The site on this PWI domain-containing protein from Rodentolepis nana poses a mixed chemical problem. Its helices and loops set acidic side chains beside hydrophobic ones, so a binder has to cover nonpolar surface while leaving nearby carboxylates with either a partner or access to water. The binder here is a 121-residue nanobody (VHH), numbered sequentially along its chain, not by an antibody scheme.

Target: MLTGSIITLTPKARQELEKWCVNKLSAFQTGNVDIPTLISVLCDMEEDQDVLECIESSFGKSQRVSNFSKAFVEKRANLMGATA

Starting design: QVQLVESGGGLVQAGGSLRLSCAASGRTSRILAMGWFRQAPGKEREFVAVVRLVVRSTDYAHSVKGRFTISRDNAKNTVYLQMNSLKPEDTAVYYCAVSLSPRGRVEDDYWGQGTQVTVSS

Predicted structure:
Amino acid sequence: MLTGSIITLTPKARQELEKWCVNKLSAFQTGNVDIPTLISVLCDMEEDQDVLECIESSFGKSQRVSNFSKAFVEKRANLMGATA
Amino acid sequence: QVQLVESGGGLVQAGGSLRLSCAASGRTSRILAMGWFRQAPGKEREFVAVVRLVVRSTDYAHSVKGRFTISRDNAKNTVYLQMNSLKPEDTAVYYCAVSLSPRGRVEDDYWGQGTQVTVSS
């Protein structure tokens, strides 16, 4: 792997991101969705497109889903920048 | 990144039962689905069963529905396939597979080495 740039959150930043996710997802109908598993998977996804697709597969396609996906990516990027 | 170890295969008489196990290790935090495929000699690999981890659901190939049951032990990253009412046409190498891709991209799939199931008439 010649270009293996690993972007990782500090433990504190990850905890903050997970808390933020719990709060934002409280407005969603969860149905069969395992919310703790969803949050764990999202935090470990490096590609923004995979984040979007995971959220869409969980809740369906909608503007609310698109908005959450964008907010998640922005929140994670801000947390990496603020705690790096 | 993910290693899969299957077990539980063997020789069984028609009408019998077997239980397959597959333990996942390594970078398992991104696993979205775990499942089973099978390949008989001279045939293409075919889907058998899947359990999805985020949207909790299961699905089965028509040929095994009602006879096979997939289940998962969340604490152990282990998936099981309970195979009942086995028929000679169930004879195949059974492969455990996991997917890390929401879209099911092939390059994001990991596969075990397979375990032989032989059903004698």

All structures and outcomes here are computed, with a prediction taking the place of any laboratory measurement.

At the start, the binder's CDR1 lies against target V41, D44 and M45. CDR2 meets target N32, D34, L38 and S58, and CDR3 meets target D50, E53 and C54. Each round edits the working design, the best so far, and is compared with it.

## Round 1: all three loops

R30L, L53E, V54H and P102K make predicted binding far weaker. The variant cannot be placed reliably, so its contacts are unknown. In the starting design, R30 hydrogen-bonds to the backbone of target D44, V54 rests on target L38, and P102 lies against target D50, E53 and C54. L53E also brings a negative charge near target D34. Any of these changes could contribute, and none is kept.

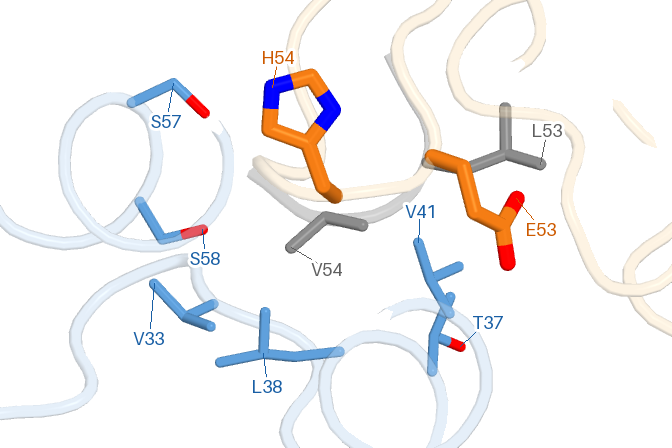
V54H and L53E laid onto the earlier pose near target T37, L38 and V41, with old side chains gray, new ones orange and target residues blue. Only one of the repeated predictions is pictured each time, with dashes for its possible hydrogen bonds; a bond that most other predictions lack is treated as absent in the text.

## Round 2: charges in CDR3

With R105L and D109L, predicted affinity increases. R105 gives up its salt bridges to target D50 and E53, and neither leucine makes lasting contact. Binder R103, already paired with target E53, now also reaches target D50, while R56 loses a hydrogen bond to the backbone of target N32. One arginine may be enough for this acidic pair, though the contacts do not explain the gain. Both edits enter the working design.

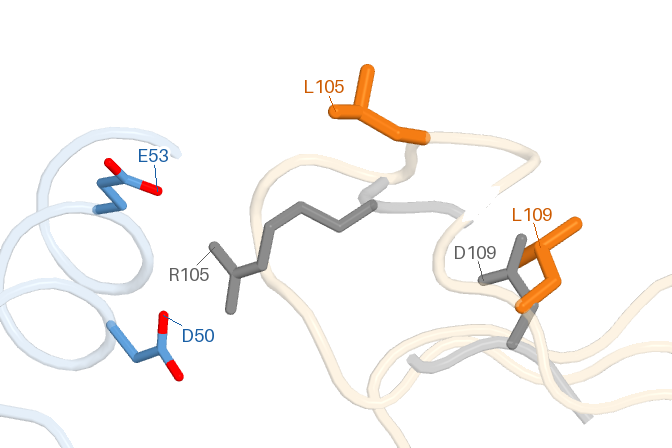
R105L and D109L, shown with target D50 and E53.

## Round 3: CDR2 and CDR3

L53F, V55M, S57T and L100Q together are predicted to improve binding. Where V55 touched only target S58, the longer methionine also covers target V33, and its backbone hydrogen-bonds to target N32. Binder R56 exchanges its backbone-to-backbone bond with target N32 for a different bond to that backbone. F53, like the leucine before it, only grazes target D34 and T37, and positions 57 and 100 stay out of contact. M55 is a plausible source of the gain but is not tested alone. All four edits are carried forward.

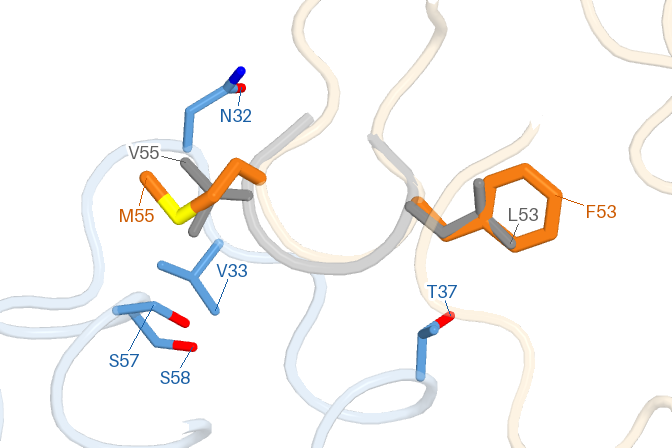
V55M and L53F, shown with target N32, V33, T37, S57 and S58.

## Round 4: position 29

S29F in CDR1 is predicted to be harmful. The serine hydrogen-bonds to target D44, whereas phenylalanine can only lean against it. Binder R30 gains contact with target V41, but this apparently does not make up for replacing a carboxylate's polar partner with a nonpolar ring. S29 stays.

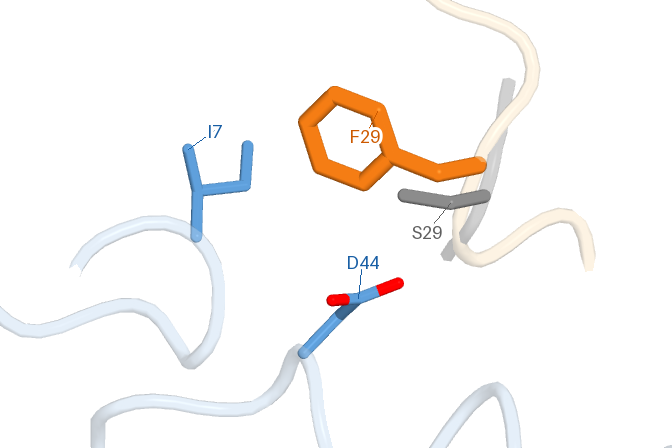
S29F, shown with target I7 and D44.

## Round 5: arginines and a leucine

Predicted affinity decreases sharply with R30Q, L32I, R56G and R103L. No dependable model of the complex emerges. In the working design, R30 pairs with target E46, R56 holds the target's N32 to D34 loop, R103 pairs with target D50 and E53, and L32 covers target V41 and M45. Stripping so much positive charge from an acidic site is a likely cause, although the branching of isoleucine or the flexibility of glycine could also matter. The set is dropped.

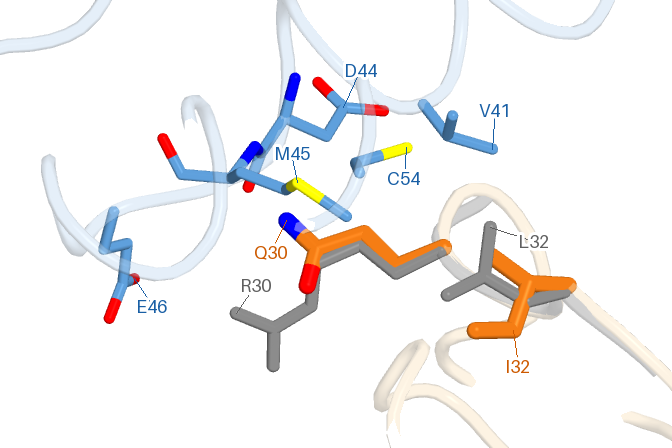
L32I and R30Q laid onto the earlier pose, with target V41, D44, M45, E46 and C54.

## Round 6: positions 29 and 31

S29N and I31D leave predicted binding about the same. Asparagine preserves the hydrogen bond to target D44 and also rests against it. Position 31 only brushes target V41 as either residue, which may be why a new charge is tolerated there. The working design is unchanged.

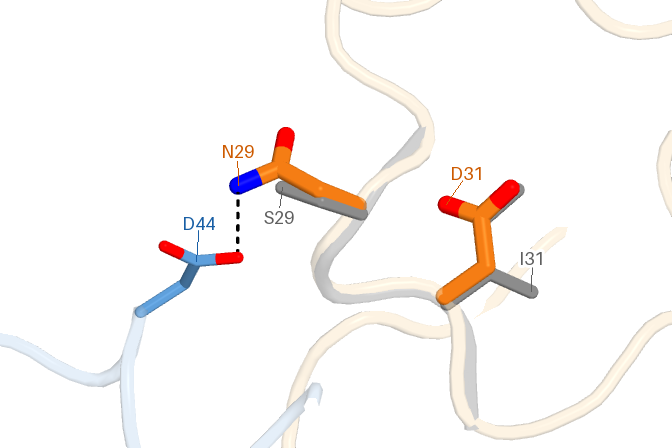
S29N and I31D, shown with target D44.

## Round 7: position 30

R30I is predicted to be helpful. The arginine lay against target D44 and formed a salt bridge with target E46. Isoleucine keeps the first contact and adds target M45, while binder R27 gains a hydrogen bond to the backbone of target D44. A compact hydrophobic side chain beside the methionine appears to be worth more than the lost charge pair. I30 joins the working design, in which R27 now pairs with target E46.

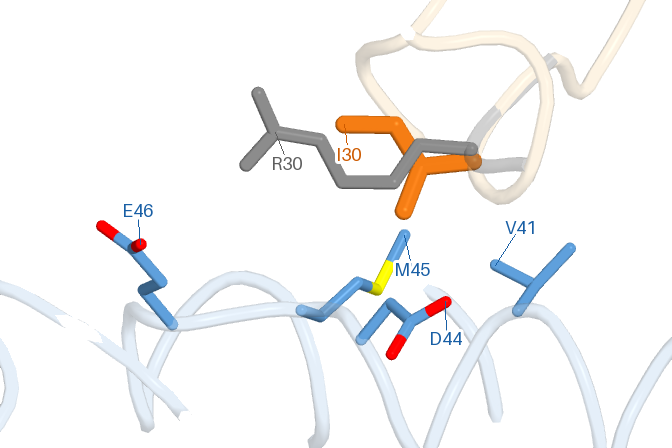
R30I, shown with target V41, D44, M45 and E46.

## Round 8: all three loops

Combining S29T, F53P, R56E and P102L is predicted to impair binding severely. The variant's position on the target is uncertain. R56E turns a salt bridge with target D34 into a likely repulsion, F53P constrains the CDR2 backbone, and P102L removes the ring lying against target C54. S29T keeps a hydroxyl but adds a branch beside target D44. The effects cannot be separated, and all are discarded.

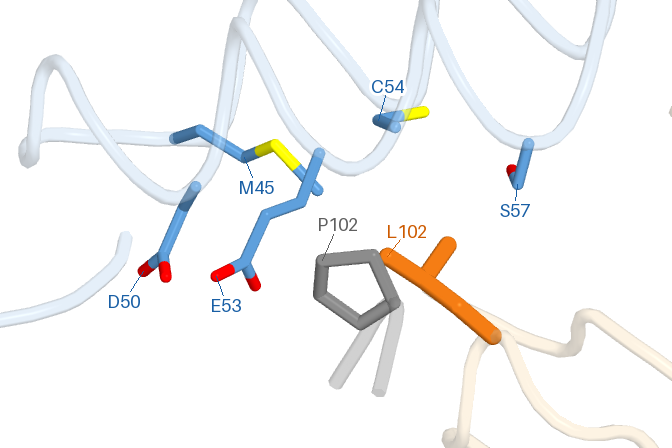
P102L, shown with target M45, D50, E53, C54 and S57.

## Round 9: position 102

P102Y alone makes predicted binding much weaker. Proline sits against target D50, E53 and C54; tyrosine keeps C54 but otherwise meets target M45 and S57. In CDR1, S29 loses its hydrogen bond to target D44, and R27 loses its bonds to target D44 and E46. The large ring seems to shift the whole binder, and losing proline's backbone rigidity may add to the cost. P102 is retained.

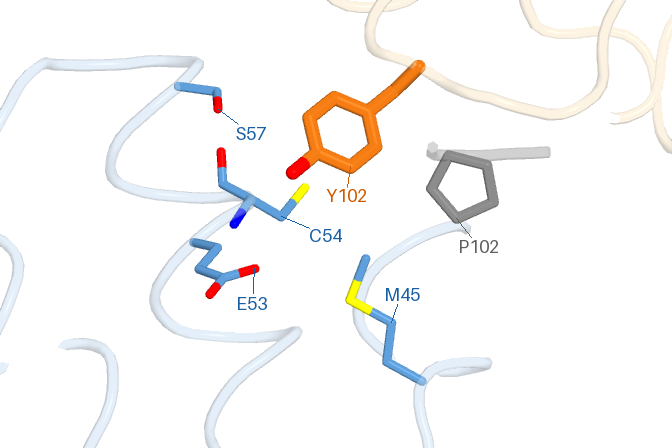
P102Y with the old binder laid onto the new pose, shown with target M45, E53, C54 and S57.

## Round 10: positions 29 and 54

With S29Y and V54M, predicted affinity decreases greatly. The model offers no trustworthy arrangement to inspect. Tyrosine replaces the small partner of target D44. Methionine replaces a valine that rests on target L38 and bonds, backbone to backbone, with target D34, so a longer side chain might disturb that close approach. Neither edit is kept.

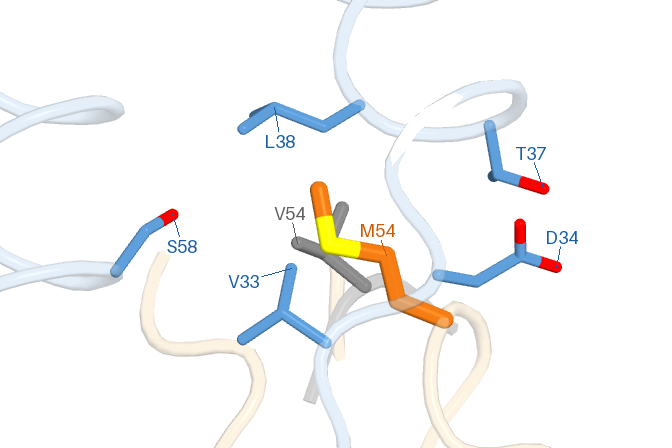
V54M, shown with target V33, D34, T37, L38 and S58.

## Round 11: position 29

On its own, S29N is predicted to be harmless, with no clear benefit. Like serine, asparagine touches target D44 and hydrogen-bonds to it. Binder R27 loses its bonds to target D44 and E46 without evident cost, suggesting that they contribute little. The working design keeps S29.

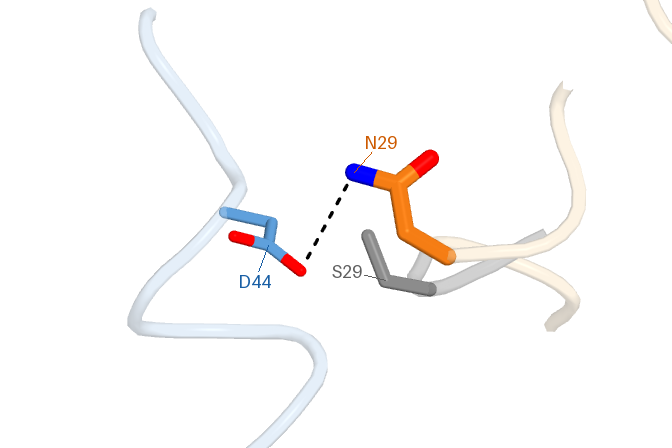
S29N, shown with target D44.

## Round 12: positions 30 and 57

Predicted binding is weaker after the reversions I30R and T57S. Arginine still touches target D44 but loses isoleucine's contact with target M45, and R27 no longer bonds to the backbone of target D44. Binder S57 comes just within reach of target N32, where threonine had no lasting contact. Round 7 points to position 30 as the likelier cause. I30 and T57 remain.

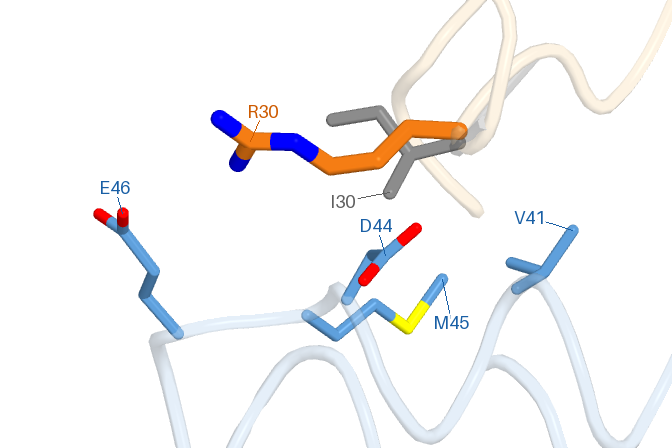
I30R, shown with target V41, D44, M45 and E46.

## Round 13: positions 27 and 102

R27A and P102R are predicted to be very harmful. The complex is too uncertain to yield contacts. Alanine cannot form R27's salt bridge with target E46, but round 11 lost that bridge without penalty, so suspicion falls more on P102R. Although arginine complements target D50 and E53 in charge, it may not fit where proline sits. Both edits are set aside.

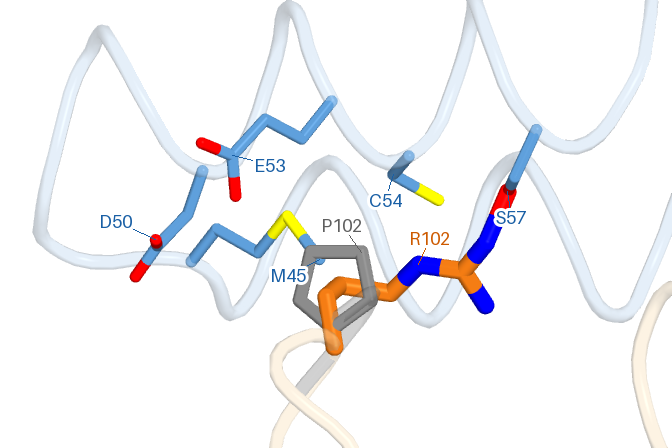
P102R, shown with target M45, D50, E53, C54 and S57.

## Round 14: hydrophobic positions

Predicted affinity decreases steeply with L32Y, F53L, M55I and P102M. No convincing binding geometry is found. Tyrosine adds bulk where L32 meets target V41 and M45, isoleucine shortens the side chain covering target V33 and S58, and methionine removes the proline ring. F53L changes only a marginal contact. Broadly hydrophobic replacements seem insufficient when shape changes, and the working design stands.

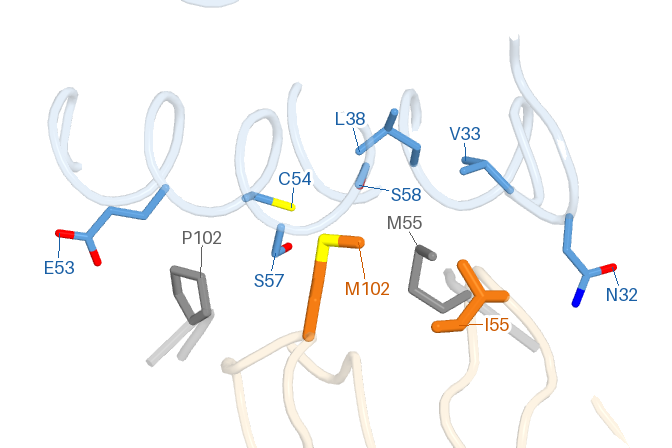
P102M and M55I laid onto the earlier pose, with target V33, L38, E53, C54, S57 and S58.

## Round 15: position 27

R27K has essentially no effect on predicted affinity. Arginine bonds to the backbone of target D44 and pairs with target E46, while lysine merely skims E46. Binder R103 gains some contact with target E53. As in round 11, R27's bonds look dispensable, though the positive charge itself is preserved here. With nothing gained, R27 stays.

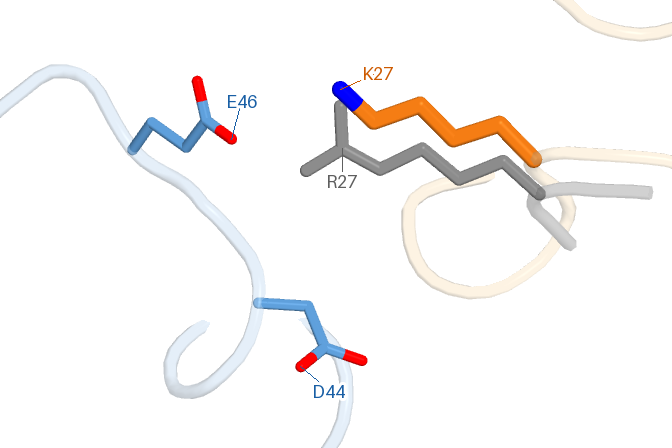
R27K, shown with target D44 and E46.

## Round 16: positions 30 and 102

I30V with P102T is predicted to impair binding greatly. Its placement on the target is unreliable. Valine shortens the side chain that reaches target M45, and threonine frees the backbone where proline lay against target D50, E53 and C54. Since threonine is small, bulk alone may not explain the sensitivity of position 102, although I30V could share the cost. Neither is adopted.

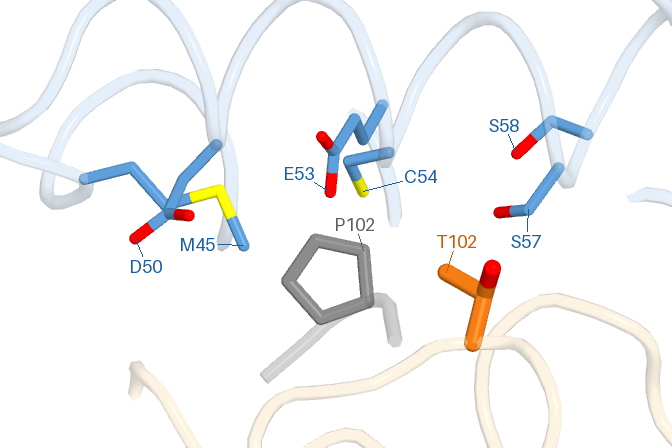
P102T laid onto the earlier pose, with target M45, D50, E53, C54, S57 and S58.

## Round 17: position 29

S29Y makes predicted binding weaker. Tyrosine lies against target D44 without serine's hydrogen bond, and R27 loses its bonds to target D44 and E46. As with phenylalanine, the missing bond at position 29 is the likely cost; tyrosine's hydroxyl is presumably too far out to replace it. The drop is smaller than in round 10, suggesting that V54M added harm there. S29 is retained.

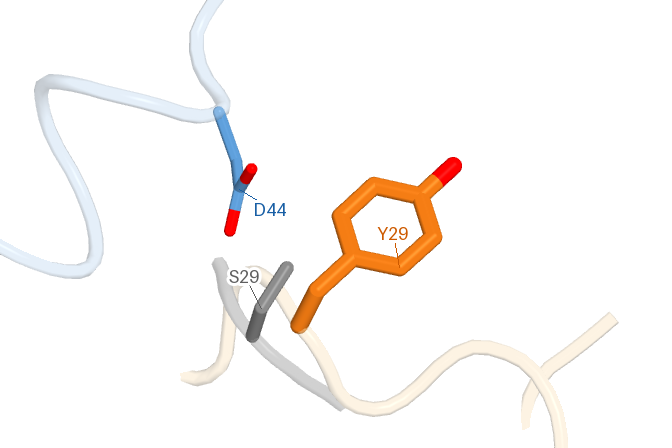
S29Y, shown with target D44.

## The final design

The best design overall comes from round 7 and carries R30I, L53F, V55M, S57T, L100Q, R105L and D109L. Its predicted binding is far stronger than that of the starting design, and its interface is modelled with confidence.

Final design: QVQLVESGGGLVQAGGSLRLSCAASGRTSIILAMGWFRQAPGKEREFVAVVRFVMRTTDYAHSVKGRFTISRDNAKNTVYLQMNSLKPEDTAVYYCAVSQSPRGLVEDLYWGQGTQVTVSS

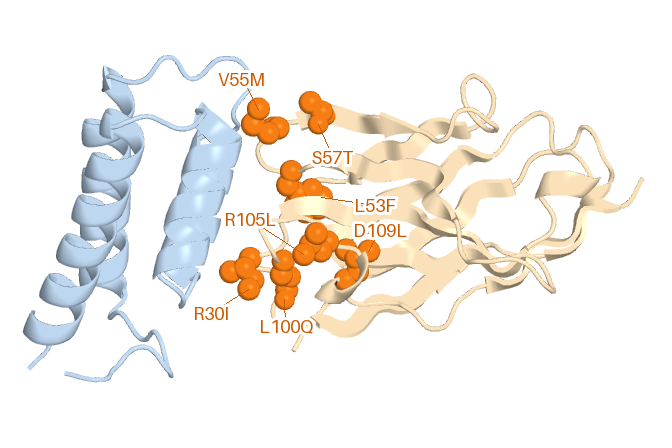
The whole final complex, with the target pale blue, the binder pale orange and side chains that differ from the start as orange spheres.

## What this target wants

In CDR1, the predictions favor a small hydrogen-bonding residue at position 29, serine or asparagine, facing target D44, and they disfavor aromatic rings there. They prefer isoleucine to arginine at position 30, beside target M45, with L32 covering target V41 and M45. Positions 27 and 31 appear more forgiving.

In CDR2, the favored design has V54 against target L38, M55 over target V33 and S58, and R56 paired with target D34, all making backbone hydrogen bonds to the target's N32 to D34 loop. These positions were only edited in combination, so their individual worth is less certain.

In CDR3, the predictions favor proline at position 102, against target D50, E53 and C54. Every variant that replaces it fares far worse, although only tyrosine was tried alone. R103 supplies the positive charge for target D50 and E53, and R105 appears unnecessary. Overall, the predictions favor close-fitting hydrophobic residues with a few well-placed arginines, and caution against replacing P102 or removing or reversing the charges at positions 56 and 103.